Designing a nanobody against a Microcoleus crystallin-related protein

A phenylalanine sits in a loop of the target, with an isoleucine on one side and a glutamate on the other. Around it lies a site of strands and loops on a beta/gamma crystallin-related protein from an unclassified Microcoleus. The binder is a nanobody (VHH). Every structure here is modelled, and every effect on binding is a computer's judgement of the interface, not a measurement.

The target sequence, which may be one domain of the protein: MPPASPVTPIPVVAELYSAVNYGGRKLIIFEDVDNLGTYSAYDNLTSSVKVFAGPNYTPGDKIRLYDTFSGSGAYIELEPGEYPDLAKSHTFANKTSSTRFIKA

The starting nanobody: EVQLVESGGGLVQPGGSLRLSCTASGMDISDLLTGWYRQAPGNQRELAATITNLGSTKYADSVKGRFTISRDKNTVYLQMNSLKPEDTAVYYCHLLRLLGGLRLRQYWGQGTQVTVSS

A model of the two together, with the target as the first chain:
């Protein structure tokens, strides 16, 4: 039996929702995604997000949502929190094509 | 309460294959983040494979092309082919449940030993 569990190396986990107020389809990610279209055509669908501080979270860790594939183009950054309407809060609804997880 | 039960480990010669299973009781895992981690003696526990709630997979570089993760409603599988001595480790099933209020709950199996040796 193991003496103690090590810290799981997941700094941030995000739930990407296809409708506002956490509606529609949900995609859970914790690693960089170069093309959200590979996830059941999830490109340009993200309208609300929940960002979780993961087991290995350090303050300042965040997810970056890009409007172009492969971590390029315009972007927003989200620290752990609830984001029910990206159109209103960030002018970034239905734009996300890729993601990057950023260490502070 | 959720319980994770791993099976399928054992002793195998280099080049052999094993199939690990992790069965979750009390919960449907198809909409959760699931994966396999491994820990060799003296090392940190490392990710081997994960599968997302929509079915996309990710693998550690050291196992790409040799390991395949899959799942059904209550069970996560890890098919391990072309096994090498460096794959020797305790393999742990991992389940990540995302809850209201931005809370996370992790579930770990008890571990199953995989030994690759002549």
């Amino acid at each position: 039996m193991p003496p103690a569990s090590p810290v799981t190396p997941i700094p941030v986990v995000a739930e990407l929702y296809s409708a506002v107020n956490y509606g529609g389809r949900k995609l859970i990610i914790f690693e960089d995604v170069d093309n959200l279209g590979t996830y059941s055509a999830y490109d340009n669908l993200t309208s609300s997000v929940k960002v979780f501080a993961g087991p290995n979270y350090t303050p300042g860790d965040k997810i970056r949502l890009y409007d172009t594939f492969s971590g390029s183009g315009a972007y927003i950054e989200l620290e752990p929190g609830e984001y029910p309407d990206l159109a209103k809060s960030h002018t970034f609804a239905n734009k996300t094509s890729s993601t990057r997880f950023i260490k502070a | 309460e959720v319980q994770l039960v791993e099976s399928g480990g054992g002793l195998v010669q280099p080049g052999g294959s094993l199939r690990l299973s992790c069965t979750a009781s009390g919960m449907d895992i198809s909409d959760l983040l699931t994966g396999w981690y491994r820990q060799a003696p003296g090392n940190q526990r490392e990710l081997a494979a994960t599968i997302t709630n929509l079915g996309s997979t990710k693998y550690a570089d050291s196992v790409k092309g040799r390991f395949t993760i899959s799942r059904d409603k209550n069970t996560v599988y890890l098919q391990m082919n072309s096994l090498k001595p460096e794959d020797t480790a305790v393999y742990y099933c991992h389940l990540l449940r995302l809850l209201g209020g931005l809370r996370l709950r992790q579930y770990w199996g008890q571990g199953t030993q995989v030994t690759v040796s002549s």

Numbering runs sequentially along each chain and follows no antibody scheme. Every replacement is in the binder, and each design is built on and compared with the baseline, the best design so far.

1. Q: Binder K58, in CDR2, lies against target E31, while L96, in CDR3, only grazes target I10 and V13. Is the design with K58->E and L96->V predicted to be a poorer binder than the start? A: No, a better one, and it becomes the baseline. The pose shifts: V96 meets target F30, E58 brushes target T8, and framework L47 reaches target V7. Binder D31 gives up a salt bridge with target K26 and rests on target I28. The new seating may explain the gain, but neither replacement can be credited alone.

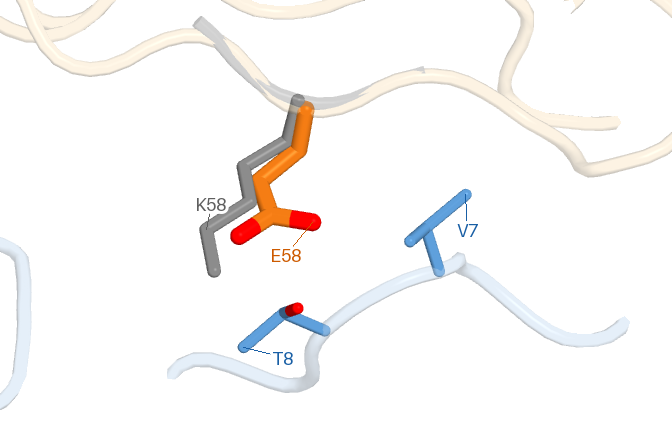
K58->E near target V7 and T8, with the old binder laid onto the new pose; in close-ups the old side chain is gray, the new one orange and target residues blue. Dashes in these pictures mark polar contacts in a single prediction; some don't hold up in repeat predictions, and the text doesn't count them.

2. Q: Binder E58 brushes target T8, and L104, in CDR3, covers target loop residues G54 and P55. What is the expected effect of E58->D with L104->N? A: Binding is expected to diminish greatly, so both are dropped. The model finds no reliable pose. A shorter acid may lack reach, and an amide may suit the proline's nonpolar ring poorly, but their effects cannot be separated.

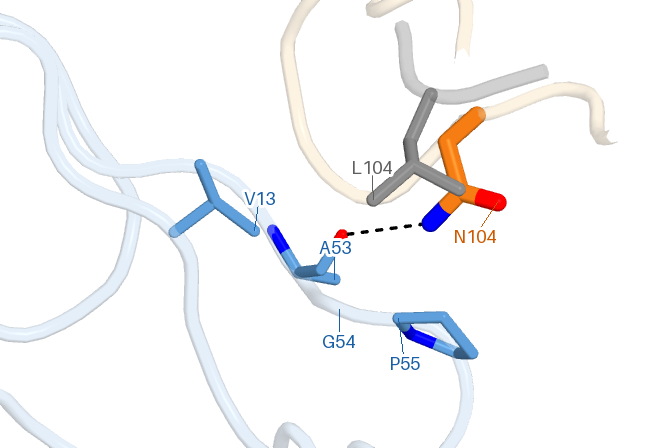
L104->N with target V13, A53, G54 and P55.

3. Q: Binder Q106, in CDR3, rests on target P55. Would Q106->W be worth keeping for binding? A: Not especially; predicted binding barely changes, and the baseline stays. Tryptophan also rests on P55. Binder E58 gains a hydrogen bond to the backbone of target T8, while L104 leaves target P55 and V96 leaves target F30, so gains and losses may cancel.

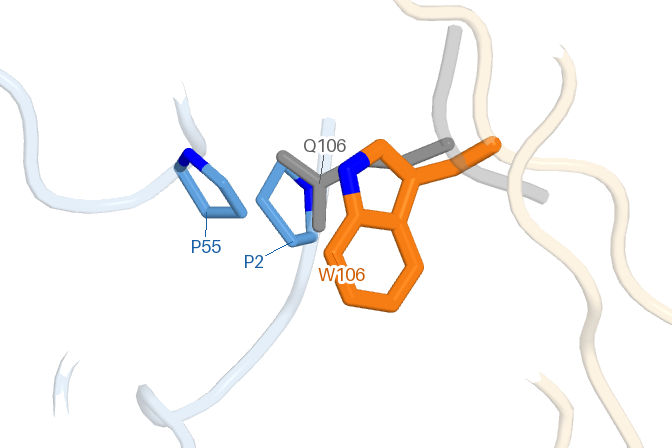
Q106->W with target P2 and P55.

4. Q: Binder L33, in CDR1, lies against target I10 and F30. Does L33->V make the binder stickier in the model? A: No, far less sticky, and it is set aside. No dependable pose emerges. Valine is nonpolar too, but shorter and branched next to the backbone, so it may fit this surface less well.

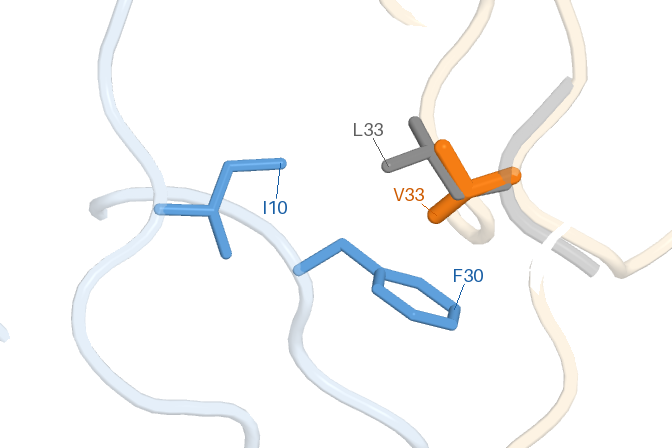
L33->V with target I10 and F30, the variant laid onto the earlier design's pose.

5. Q: Binder L99, in CDR3, makes only glancing contact with target F52. Is the L99->N design predicted to be a poorer binder than the baseline? A: Yes, poorer, so leucine stays. Asparagine grazes F52 just as lightly, but the pose shifts. The local contacts do not explain the decline.

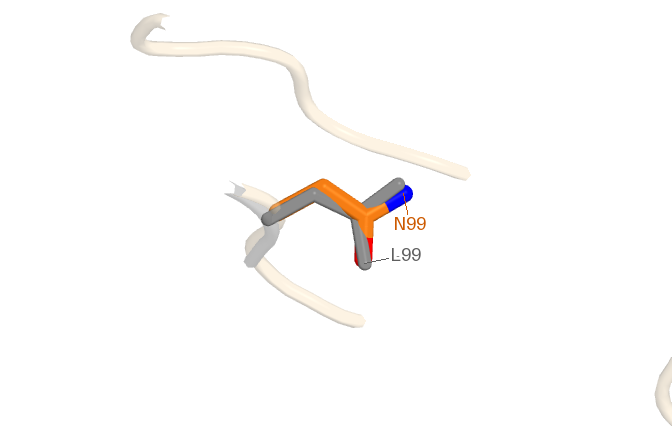
L99->N, with no target residue close enough to draw.

6. Q: Binder L102, in CDR3, nestles among target strand residues K50, F52, G81 and E82. In short, what should L102->N do to binding? A: It is expected to diminish binding and is not adopted. Asparagine keeps touching F52 and E82 and even hydrogen-bonds to E82, but loses K50 and G81. The new bond apparently cannot repay the lost nonpolar coverage.

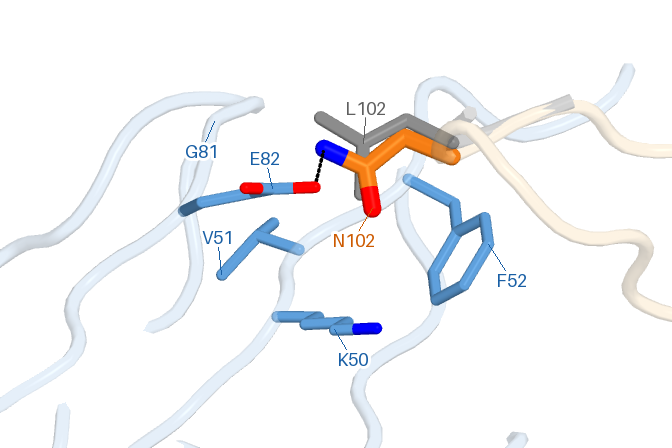
L102->N with target K50, F52, G81 and E82.

7. Q: In CDR2, binder L54 leans on target Y39, and S56 hydrogen-bonds to target E31. Would L54->T with S56->D be worth keeping? A: No, predicted binding declines. In a shifted pose, T54 meets target L27, and D56 touches target Y39 and hydrogen-bonds to target S40. Binder D31, L33 and L47 lose their contacts with target I28, I10 and V7, respectively. The new polar bonds may not compensate, though either replacement could be responsible.

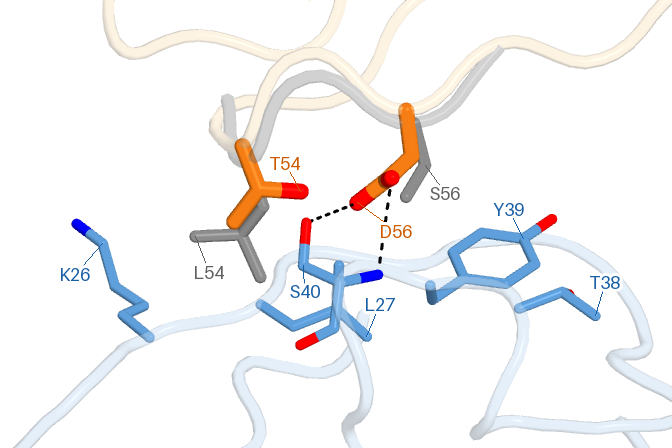
L54->T and S56->D with target L27, Y39 and S40, the old binder laid onto the new pose.

8. Q: Binder N53, in CDR2, hydrogen-bonds to the backbone of target I28 and touches target F30. Is the binder predicted to be stickier with N53->F? A: No, much less sticky, so the baseline holds. The model cannot place this design with confidence. A phenyl ring may simply be too bulky so close to the target's backbone.

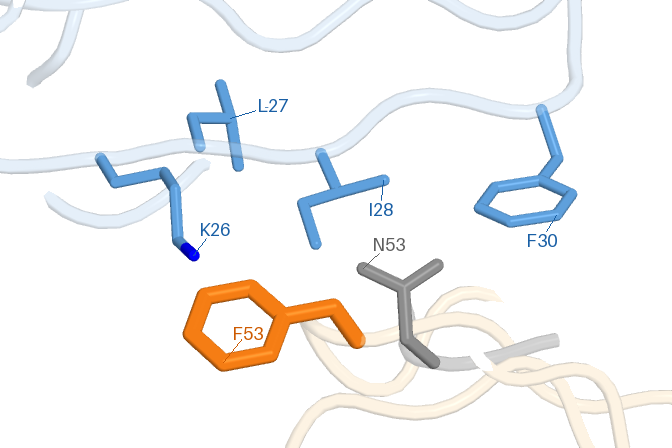
N53->F with target K26, L27, I28 and F30.

9. Q: Binder L104 covers target G54 and P55. Is the L104->F design modelled as a poorer binder than the baseline? A: Yes, poorer, and it is discarded. The ring keeps those contacts and adds target A53, but binder L47 loses target V7 and V96 loses target F30. Extra bulk here may disturb the fit elsewhere.

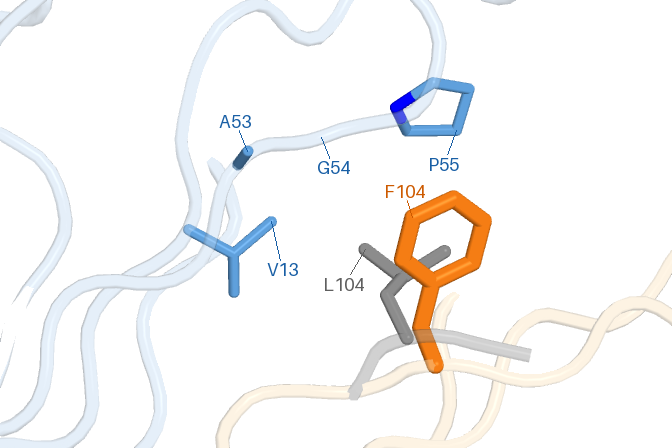
L104->F with target A53, G54 and P55.

10. Q: Binder Y59, in CDR2, has no lasting contact with the target. What effect is expected from Y59->Q? A: Essentially none, and the baseline is unchanged. Glutamine makes no lasting contact either, which probably explains why the replacement matters so little.

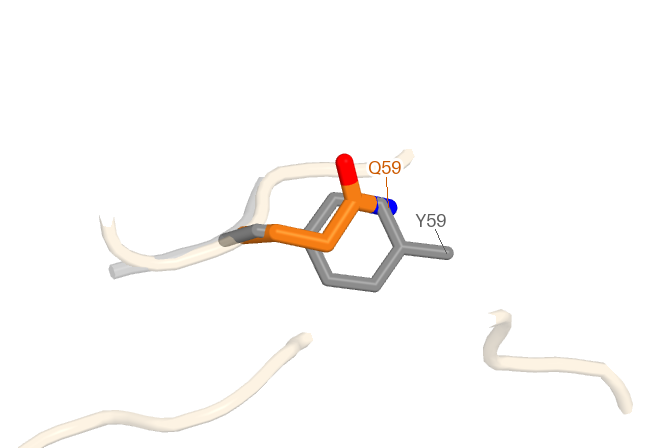
Y59->Q, with no target residue near enough to show.

11. Q: Binder N53 bonds to the backbone of target I28 and lies beside target F30. If N53->P were adopted, would it be worth keeping? A: Yes, predicted binding improves, giving a new baseline. Proline cannot donate that hydrogen bond, but its ring settles against I28 and F30, and binder T52 also reaches F30. Binder L33 lets go of target I10, and S56 loses its bond to target E31. A compact nonpolar ring seems to fit where phenylalanine does not, and it may also stiffen CDR2.

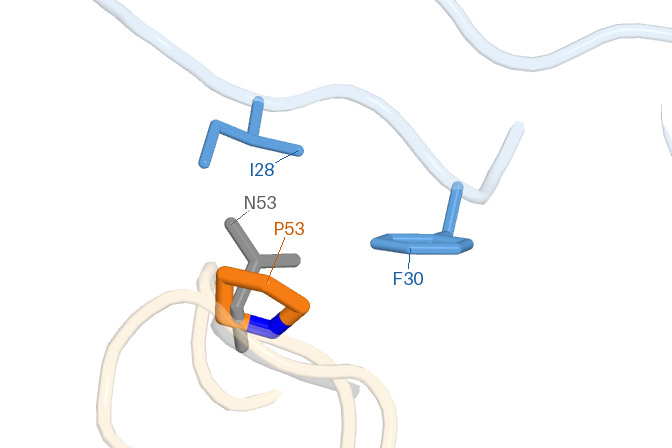
N53->P with target I28 and F30.

12. Q: In this baseline, binder Q106 only skims target P55. Does Q106->Y make the modelled binder stickier? A: Yes, stickier, and it is carried forward. Tyrosine rests against P55, a common pairing of aromatic ring and proline. Binder L104 gains target F52 and E58 settles on target T8, while V96 leaves target F30. The ring contact may help, but tryptophan also touched P55 without benefit on the earlier baseline, so it is not a full explanation.

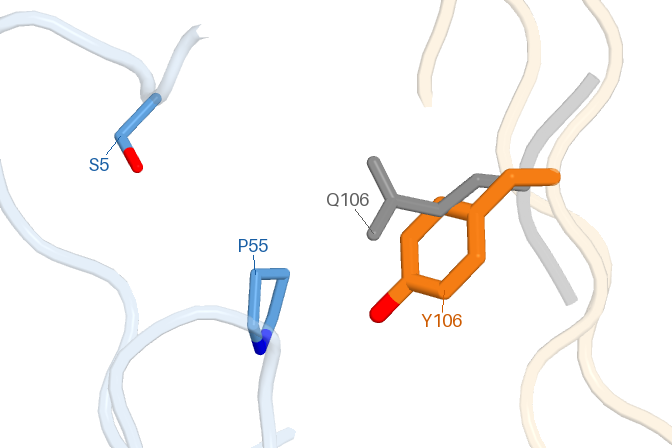
Q106->Y with target S5 and P55.

13. Q: Binder L54 leans on target Y39. Is the L54->M design predicted to be a poorer binder than the baseline? A: Yes, far poorer, so leucine remains. Methionine keeps Y39 and spreads to target L27, E31 and V33, but binder P53 loses target I28, S56 loses target E31, and E58 loses target V7. The longer chain seems to win its contacts at its neighbours' expense.

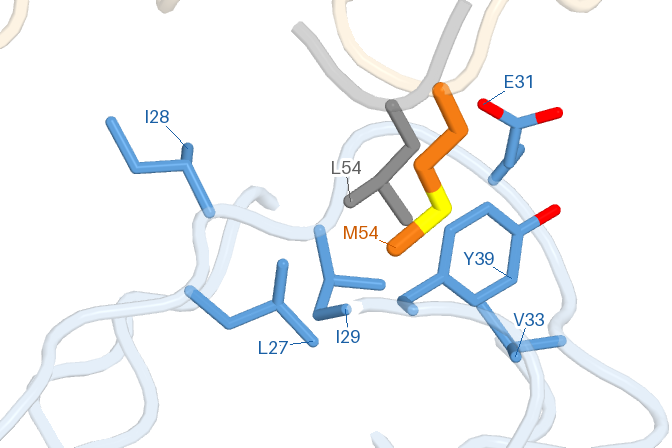
L54->M with target L27, E31, V33 and Y39.

14. Q: Binder L33 now lies against target F30 alone. What is the expected effect of L33->V on this baseline? A: Binding is expected to diminish sharply, and the replacement is again dropped. Valine still touches F30, and binder Y37 and H94 reach target V7. However, S56 loses target E31, and E58 loses target V7 and its bond to the backbone of target T8. Leucine's length may set the spacing those contacts need.

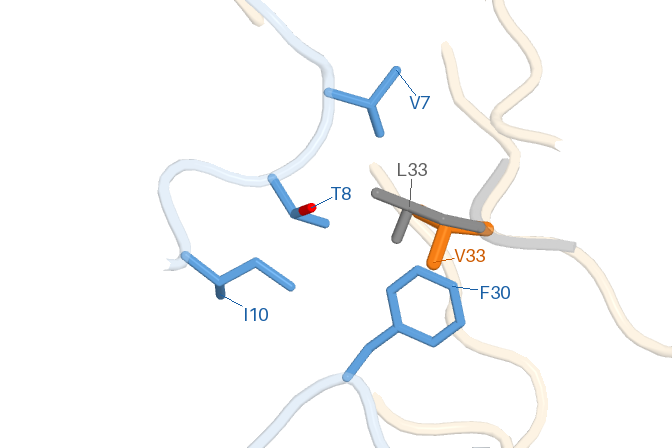
L33->V with target V7, T8, I10 and F30.

15. Q: Binder D31, in CDR1, rests on target I28. Would D31->F be worth keeping for binding? A: No, predicted binding declines steeply. The ring merely grazes target I28 and F30, while binder S56 loses target E31 and E58 loses its hydrogen bonds to target T8. A nonpolar neighbour does not guarantee a place for a large ring, and this one appears to fit poorly.

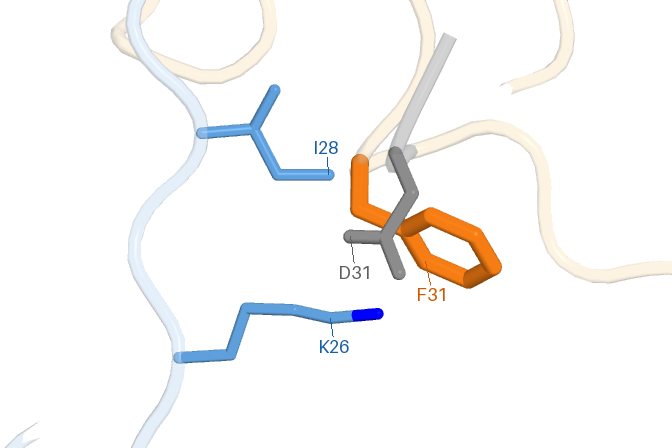
D31->F with target K26 and I28.

16. Q: Binder L98, in CDR3, sits among target V13, E15, F30 and F52. Is L98->A predicted to make the binder stickier? A: No, far less sticky, and the baseline stands. Alanine retains only F52. Binder T52 also loses target F30, and E58 no longer hydrogen-bonds to target T8. Leucine probably fills a largely nonpolar space that a methyl group leaves empty.

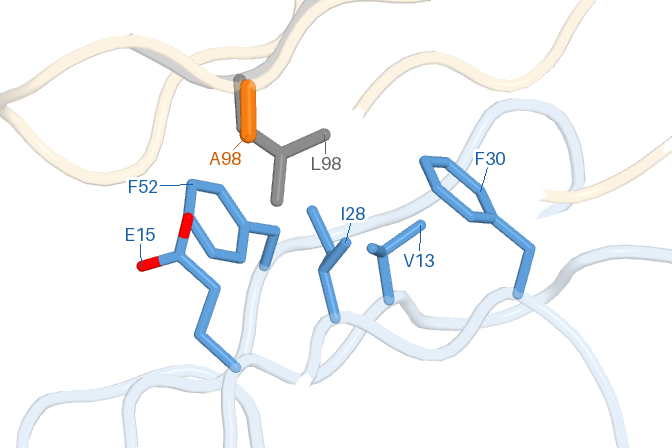
L98->A with target V13, E15, F30 and F52.

17. Q: Binder T52, in CDR2, touches target F30 and E31 and hydrogen-bonds to E31. Is the T52->D design computed to be a poorer binder than the baseline? A: Yes, much poorer, so threonine is kept. Aspartate puts a negative charge close to the negative E31. The pose shifts, and binder S56 and E58 lose contacts. Repulsion in place of a hydrogen bond is the likely cause.

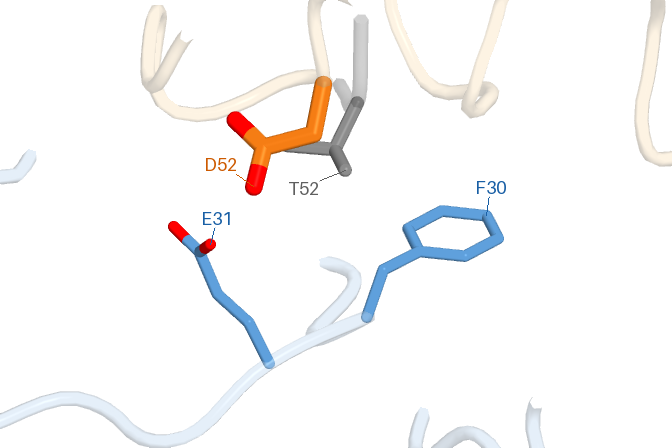
T52->D with target F30 and E31.

18. Q: Binder L54 rests against target Y39. Briefly, what is expected of L54->F? A: It is expected to diminish binding greatly and is not kept. The ring touches target L27, I29, E31, V33 and Y39, yet binder P53, S56 and E58 lose the same contacts as with methionine. Since the threonine design also declines, albeit with a second replacement, leucine's size and shape may suit this spot best.

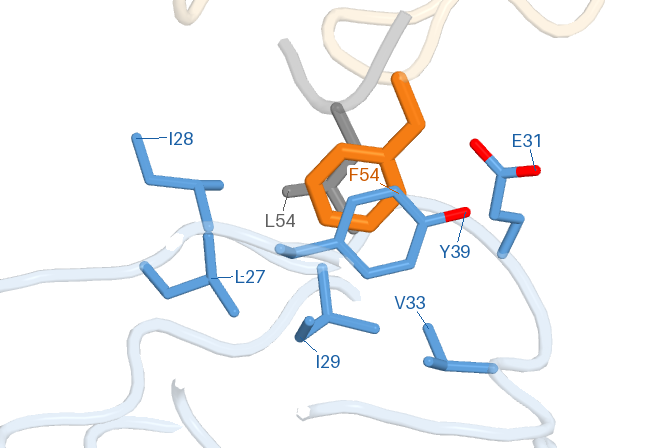
L54->F with target L27, I29, E31, V33 and Y39.

19. Q: Binder L102 lies among target K50, F52, G81 and E82. If L102->G were adopted, would it be worth keeping? A: No, predicted binding falls a long way. Glycine scarcely reaches F52, and binder E58 loses target V7. Together with the asparagine result, this suggests the patch needs a substantial nonpolar side chain. Glycine may also loosen the loop.

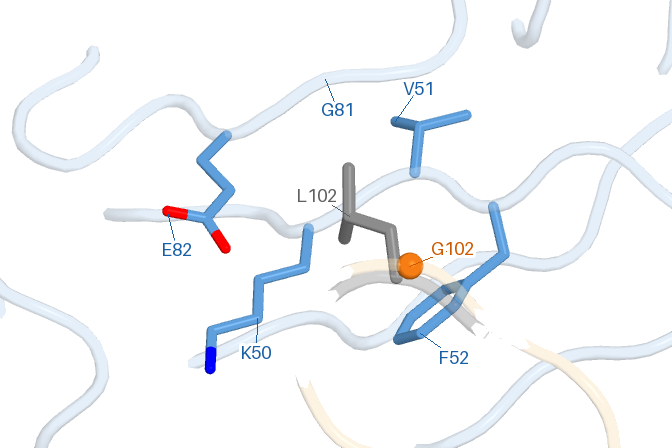
L102->G with target K50, F52, G81 and E82.

The best design overall is design 12, which carries N53->P, K58->E, L96->V and Q106->Y. It is predicted to bind far better than the start, and its interface is modelled with confidence.

Its sequence: EVQLVESGGGLVQPGGSLRLSCTASGMDISDLLTGWYRQAPGNQRELAATITPLGSTEYADSVKGRFTISRDKNTVYLQMNSLKPEDTAVYYCHLVRLLGGLRLRYYWGQGTQVTVSS

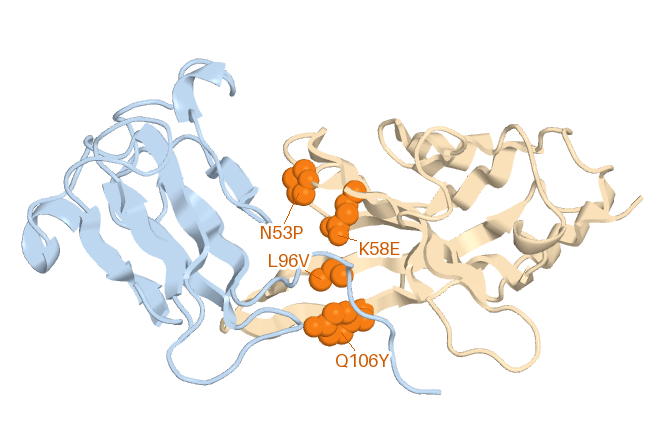
The final complex, with the target pale blue, the binder pale orange and the side chains that differ from the start as orange spheres.

For this target, the predictions favor closely fitted nonpolar side chains around its phenylalanines. Binder L33, T52, P53 and L98 surround target F30, while L98, L102 and L104 cover target F52. Leucine is preferred to every alternative tried at binder positions 33, 54, 98, 99, 102 and 104. Binder position 53 favors compact proline against target I28 and F30, and position 106 favors tyrosine against target P55.

Polar contacts complete the modelled interface. Binder T52 offers a neutral hydroxyl to target E31, and binder E58 hydrogen-bonds to target V7 and T8, although its benefit is never isolated from that of V96.

The predictions argue against an acid at binder position 52, phenylalanine at 31, 53, 54 or 104, and shorter or polar substitutes for the leucines. They also warn against adding contacts for their own sake, since a side chain that touches more of the target can cost its neighbours their hold.